The target is a DUF3791 domain-containing protein: MSKKMKFFVYLLEKYAEWKNENAKNILEKWDKFLVTEKIFDMYEMYHIEAIENAFEDIELICAEKEALD

The starting nanobody, numbered sequentially along its chain, is: EVQLVESGGGLVQPGGSLRLSCAASGFTFSDDDMHWVRQAPGKGLEWIGRIDTGGSTDYAPSLKSLVTISRDNSKNTLYLQMNSLRAEDTATYYCVREVKRGDRVTKVHWGQGTTVTVSS

In silico complex, binder last:
């Protein structure tokens, strides 16, 4: 369990850096749009892939949810 | 309403000690694993450690000798004890809750943070 949270924190940091946004604001969006649970569900794939693959999935989810919101 | 409110931050001298608290409300605190995470000014996020519902702990290897996480379920409070503080420990410290459904983490709740400054 600690390894999944460590990865989540790392991913959040890198995504925040890439977007030039505050990590807390990103986390609130991720929880709202069900990105958080996707990241934990996909741990076994995301932690061994290029981080940009996770970024692409996150961007698609956020774009879809924002359009519906 | 779920709330996590960190406190106990402030200015401390190098080599000093400090205990941070996180007051939890709006959920059954004793049912959830809790974490501490920090962010130094202009730096990335760093996971410090975790405490599970049974009180078992796990720490970042670089911090293991310097920190202790504990919880008091009767007070709905999470603690971080920090010793031998160094300038690089200057950061905002966040209390973090894992929200689970079964074995799945579905959300992560963060507090607003408390700031520790280590300076002579």
């Amino acid at each position: 369990m600690s390894k999944k949270m460590k990865f989540f924190v790392y991913l959040l940091e890198k995504y925040a850096e890439w977007k030039n946004e505050n990590a807390k604001n990103i986390l609130e969006k991720w929880d709202k749009f069900l990105v958080t649970e996707k990241i934990f569900d996909m741990y076994e794939m995301y932690h061994i892939e290029a981080i940009e693959n996770a970024f692409e999935d996150i961007e698609l989810i956020c774009a879809e949810k924002e359009a519906l919101d | 309403e779920v709330q996590l409110v960190e406190s106990g931050g402030g200015l401390v001298q190098p080599g000093g000690s400090l205990r941070l608290s996180c007051a939890a409300s709006g959920f059954t605190f004793s049912d959830d694993d809790m974490h501490w995470v920090r962010q130094a000014p202009g730096k990335g996020l760093e996971w410090i450690g975790r405490i599970d519902t049974g009180g078992s702990t796990d720490y970042a290897p670089s911090l293991k000798s310097l920190v202790t996480i504990s919880r008091d379920n009767s007070k709905n409070t999470l603690y971080l004890q920090m010793n031998s503080l160094r300038a690089e420990d200057t950061a905002t410290y966040y209390c973090v809750r894992e929200v689970k459904r079964g074995d799945r983490v579905t959300k992560v709740h963060w507090g607003q943070g408390t700031t520790v400054t280590v300076s002579s």

All structures and binding effects described here are predicted by computation rather than measured.

Against the starting design, the mutant with tryptophan in place of His35 loses on predicted affinity. In the binder's CDR1, histidine rests against target Met5. The larger indole also reaches target Val9, but binder Val108 loses its contact with Met5, which suggests that the added bulk disturbs the neighbouring packing. His35 stays.

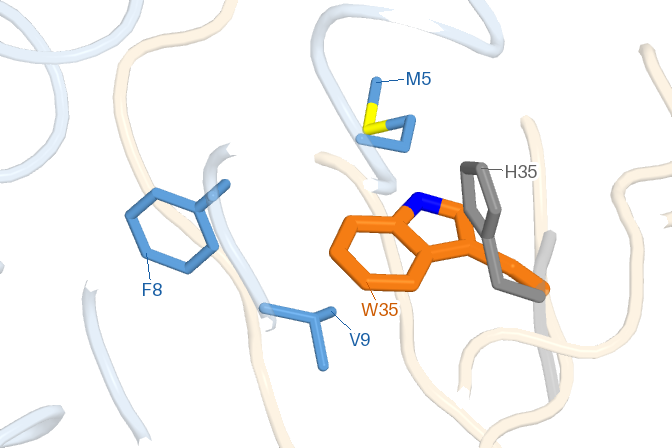
Tryptophan (orange) in place of His35 (gray), with target Met5, Phe8 and Val9 in blue. Dashes in these pictures mark polar contacts in a single prediction; the discussion ignores those that don't recur across predictions.

Consider phenylalanine in place of Val108, in CDR3. It greatly hurts predicted binding. The ring keeps valine's contacts with target Met5, Phe8, Thr36 and Phe40, and a backbone hydrogen bond to target Asp31 appears. Despite some gains elsewhere, binder Val37, Leu45 and Glu98 lose target Val9, Glu13 and Met5, respectively. The ring is probably too large to fit without shifting the interface, and valine is retained.

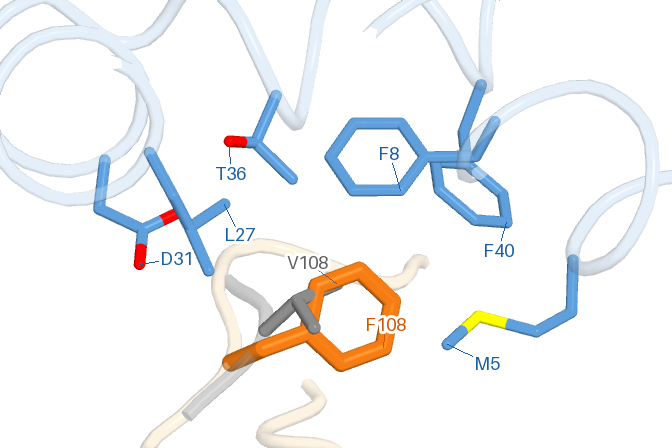
Phenylalanine in place of Val108, among target Met5, Phe8, Asp31, Thr36 and Phe40.

With valine in place of His35 and asparagine in place of Thr106, computed affinity falls sharply. Beforehand, His35 meets target Met5, while Thr106 in CDR3 only grazes target Thr36 and Glu37. The mutant cannot be placed reliably on the target, so contacts cannot explain the loss. Neither change is kept.

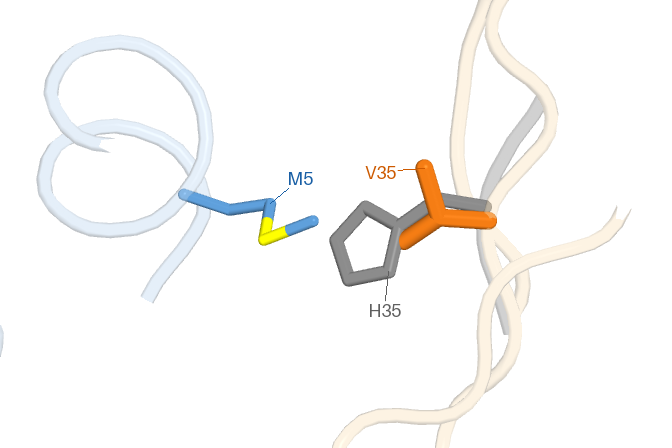
Valine in place of His35, beside target Met5.

Serine in place of Asp103 seems to do nothing to predicted binding. Neither side chain at this CDR3 position makes lasting contact with the target, which probably explains why the charge is dispensable. The design keeps aspartate.

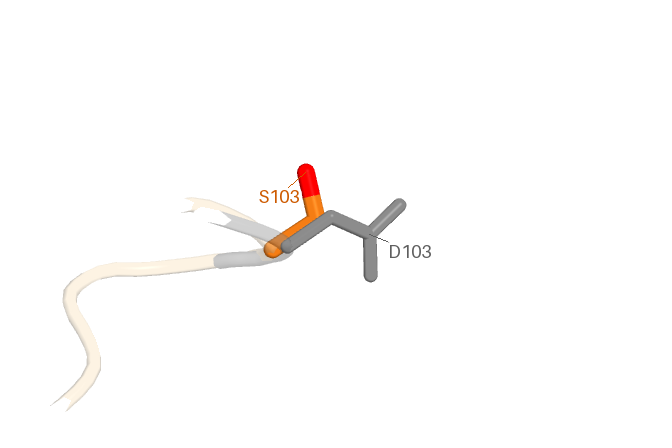
Serine in place of Asp103, with no target residue near enough to draw.

Aspartate in place of Glu98, with asparagine in place of Thr106, is expected to give a poorer binder. The shorter acid in CDR3 gives up close contact with target Met5, while Asn106 only brushes target Leu34, Thr36 and Glu37. Binder Val105 gains target Met1. Lost reach at position 98 is a plausible cause, but the changes are not separated, and both are dropped.

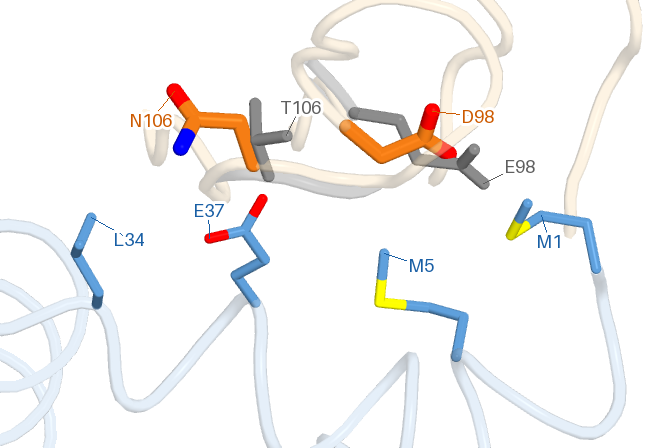
Aspartate in place of Glu98 and asparagine in place of Thr106, with target Met1, Met5, Leu34 and Glu37.

Against the best design so far, still the starting one, arginine in place of Lys107 ties on modelled affinity. Both positive side chains lie against target Asp31, and arginine adds a hydrogen bond to its backbone. That bond brings no evident benefit, so this CDR3 position remains lysine.

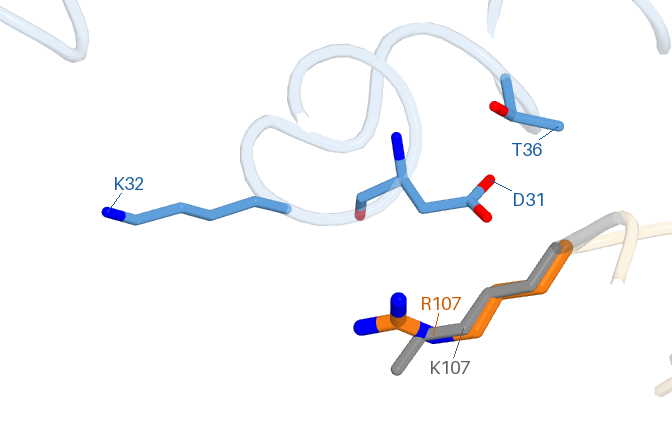
Arginine in place of Lys107, near target Asp31, Lys32 and Thr36.

Take next tyrosine in place of Arg104 with aspartate in place of Val108. The pair severely harms predicted binding and is discarded. No dependable bound structure emerges, so any explanation rests on the old contacts. Tyrosine cannot reproduce the salt bridges from this CDR3 arginine to target Glu37 and Asp41, and aspartate would bring a charge against the nonpolar target residues Met5, Phe8 and Phe40.

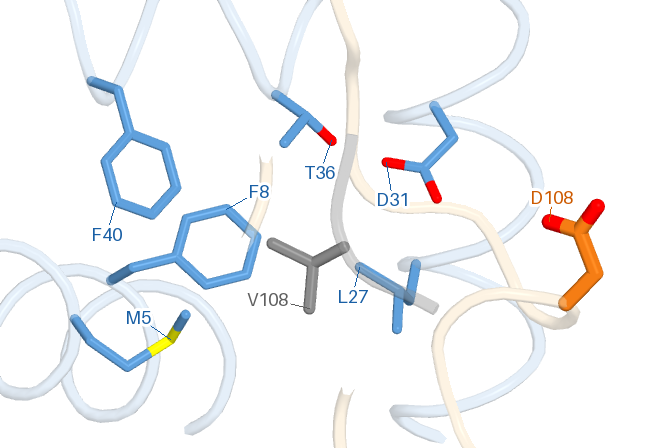
Aspartate in place of Val108, laid onto the earlier design's pose, with target Met5, Phe8, Thr36 and Phe40.

With asparagine in place of both Asp58 and Arg104, predicted affinity goes down. In CDR2, Asn58 preserves the hydrogen bond to target Ser2. Asn104, short and neutral, loses the salt bridges to target Glu37 and Asp41, although binder Arg101 now pairs with Glu37. The lost bridges are the likelier cause, though this is not isolated, and neither change is carried forward.

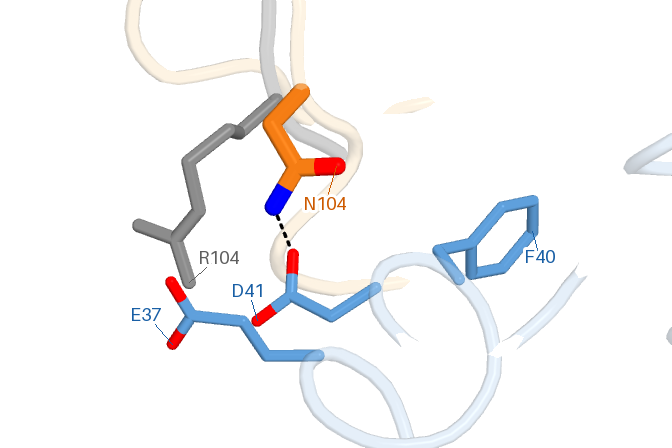
Asparagine in place of Arg104, with target Glu37, Phe40 and Asp41.

Threonine in place of Val108 seems to help predicted binding. Close to valine in size and shape, it keeps target Met5, Phe8 and Phe40 but loses Thr36, while binder Leu45 loses its packing with target Glu13. These contacts do not explain the gain, though a hydroxyl may suit the polar rim of this hydrophobic patch. The mutant becomes the best design so far.

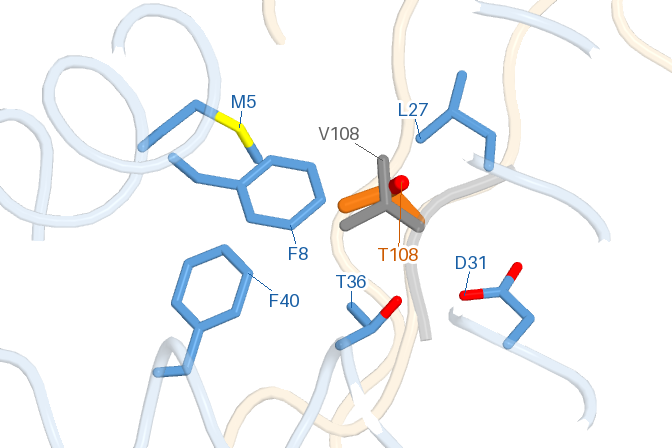
Threonine in place of Val108, among target Met5, Phe8, Asp31, Thr36 and Phe40.

Methionine in place of His35, with phenylalanine in place of Val105, is predicted to give a far poorer binder than the Thr108 design. The original residues touch target Met5 and Phe40, respectively. The mutant has no trustworthy modelled position, so it is unclear whether losing histidine or enlarging the CDR3 side chain is responsible. Both changes are dropped.

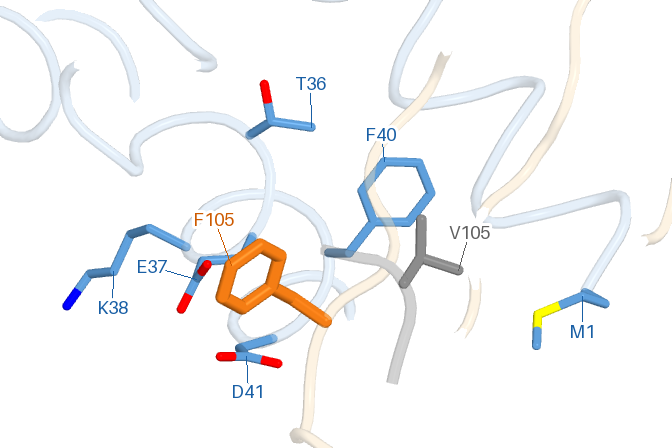
Phenylalanine in place of Val105, laid onto the earlier design's pose, near target Met1, Glu37, Phe40 and Asp41.

Against the best design so far, the mutant with tyrosine in place of Arg104 and leucine in place of Thr108 loses heavily on computed affinity. Tyrosine forfeits the salt bridges to target Glu37 and Asp41. Leucine trades target Phe40 for Thr36, and binder Val37 and Thr106 lose target Val9 and Glu37, respectively. Lost charge and excess bulk may both contribute, and neither change is kept.

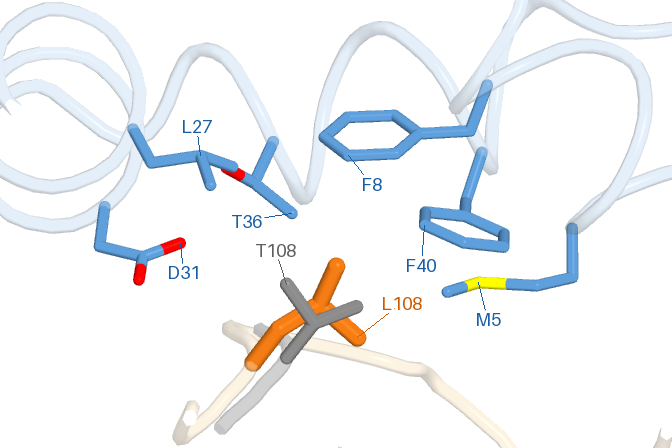
Leucine in place of Thr108, with target Met5, Phe8, Thr36 and Phe40.

Consider now histidine in place of Asp58. It hurts predicted binding. Aspartate hydrogen-bonds to target Ser2, whereas histidine leaves that residue and leans on target Met1. The new contact apparently does not repay the lost bond, so Asp58 stays.

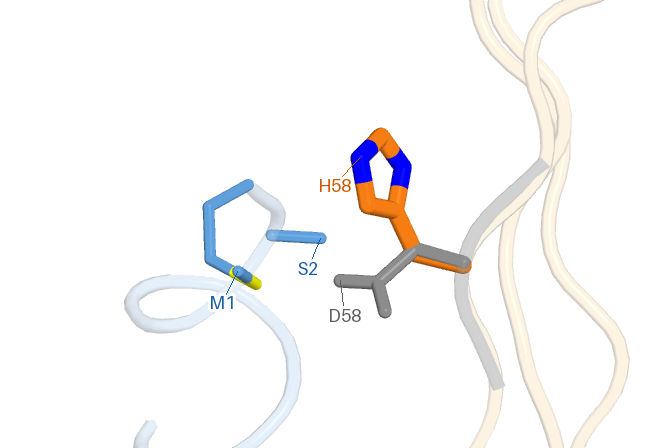
Histidine in place of Asp58, beside target Met1 and Ser2.

With valine in place of His35 and methionine in place of Glu98, modelled affinity drops steeply. Both new residues still touch target Met5, and binder Met98 adds target Met1, so the contacts do not account for the result. Making both positions nonpolar is not rewarded even beside a methionine, and the original pair remains.

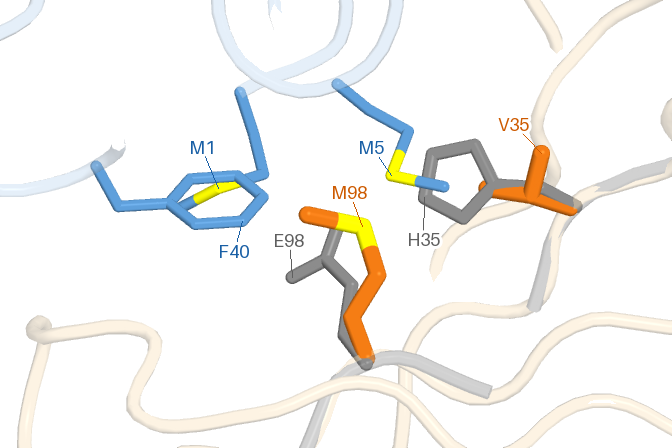
Methionine in place of Glu98 and valine in place of His35, with target Met1, Met5 and Phe40.

Serine in place of Arg50, together with isoleucine in place of Thr106, appears to help predicted binding. In CDR2, serine gives up arginine's contact with target Met1 and its hydrogen bond to target Ser2. Isoleucine lies against target Glu37, as threonine does in the best design so far, and binder Val96 gains target Met5. Removing the long arginine may let the surfaces settle together, but neither change can be credited alone. Both are carried forward with Thr108.

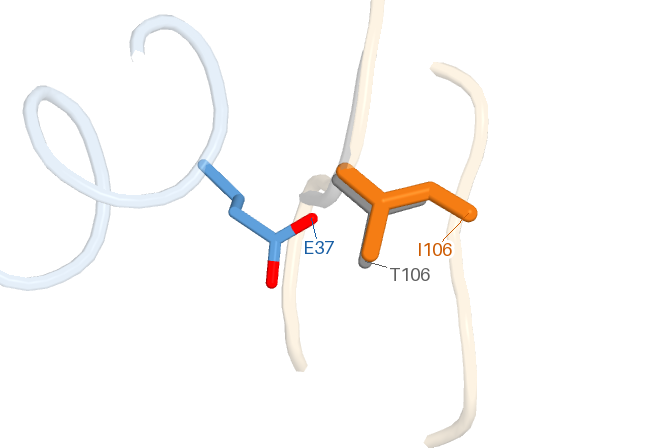
Isoleucine in place of Thr106, beside target Glu37.

Valine in place of Thr108, a reversion on this new background, is expected to give a poorer binder. Both residues meet target Met5, Phe8 and Phe40, and binder Ser50 even gains a hydrogen bond to target Ser2. The contacts again leave the preference unexplained, but it holds in both backgrounds, and threonine is retained.

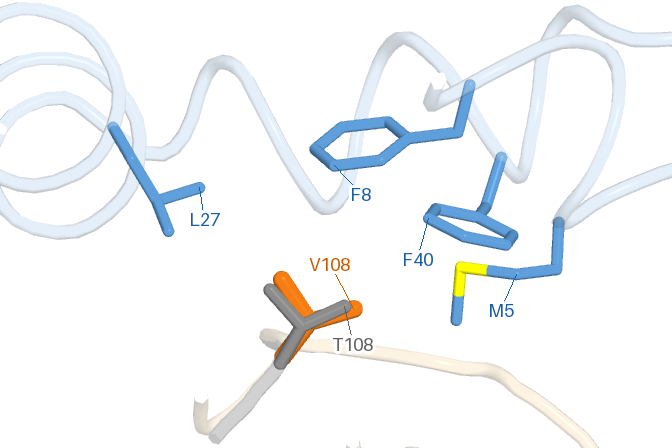
Valine in place of Thr108, among target Met5, Phe8, Leu27 and Phe40.

Against the best design so far, the mutant with isoleucine in place of Ser50 and alanine in place of Val96 wins on predicted affinity. Where serine only skims target Ser2, isoleucine makes a nonpolar contact with target Met1. Ala96, in CDR3, largely withdraws from target Met5. Binder Glu98 moves from target Met5 to Phe40, and binder Trp110 gains target Val9, while binder Ile106 and Lys107 lose target Glu37 and Asp31. The gain may come from the Met1 contact or from this wider repacking, and both changes are kept.

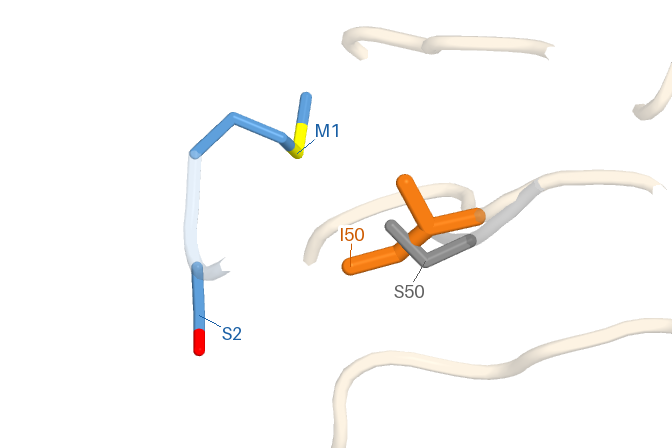
Isoleucine in place of Ser50, beside target Met1 and Ser2.

This mutant is the best design overall. It differs from the start by carrying Ile50, Ala96, Ile106 and Thr108, has a confidently modelled interface, and is predicted to bind far better. Its sequence is: EVQLVESGGGLVQPGGSLRLSCAASGFTFSDDDMHWVRQAPGKGLEWIGIIDTGGSTDYAPSLKSLVTISRDNSKNTLYLQMNSLRAEDTATYYCAREVKRGDRVIKTHWGQGTTVTVSS

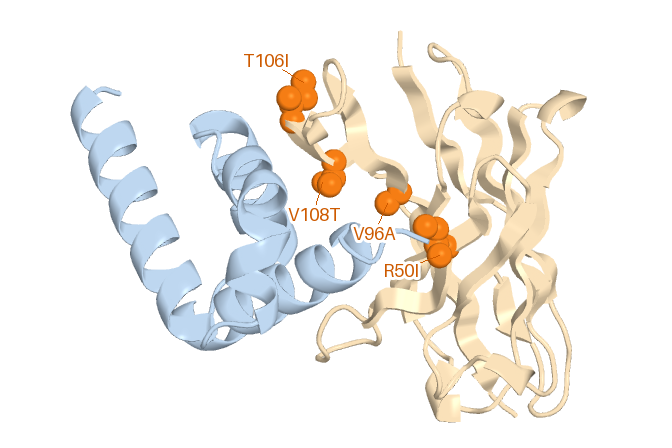
The whole final complex, with the target pale blue, the binder pale orange and the side chains that differ from the start as orange spheres.

The predictions favor a binder that covers the nonpolar face of the target's helices without crowding it. Framework residues Val37, Leu45, Trp47 and Trp110, never varied here, cover target Lys6, Val9, Leu12, Ala23 and Leu27. Against target Met5, Phe8 and Phe40, binder position 108 does best with a small branched side chain, threonine ahead of valine. His35, Glu98 and Val105 complete the binder's contact with that patch. At the edges, the predictions favor arginine at 104 opposite target Glu37 and Asp41, aspartate over histidine at 58, and isoleucine at 50 against target Met1, at least alongside binder Ala96 and Ile106.

They disfavor large rings at binder positions 35 and 108. On the less direct evidence of paired changes, they also discourage removing the charge at 104, placing leucine or aspartate at 108, and replacing His35 or Glu98 with nonpolar residues. Added contacts alone are a poor guide to predicted affinity for this target, where side-chain size and charge appear to matter more.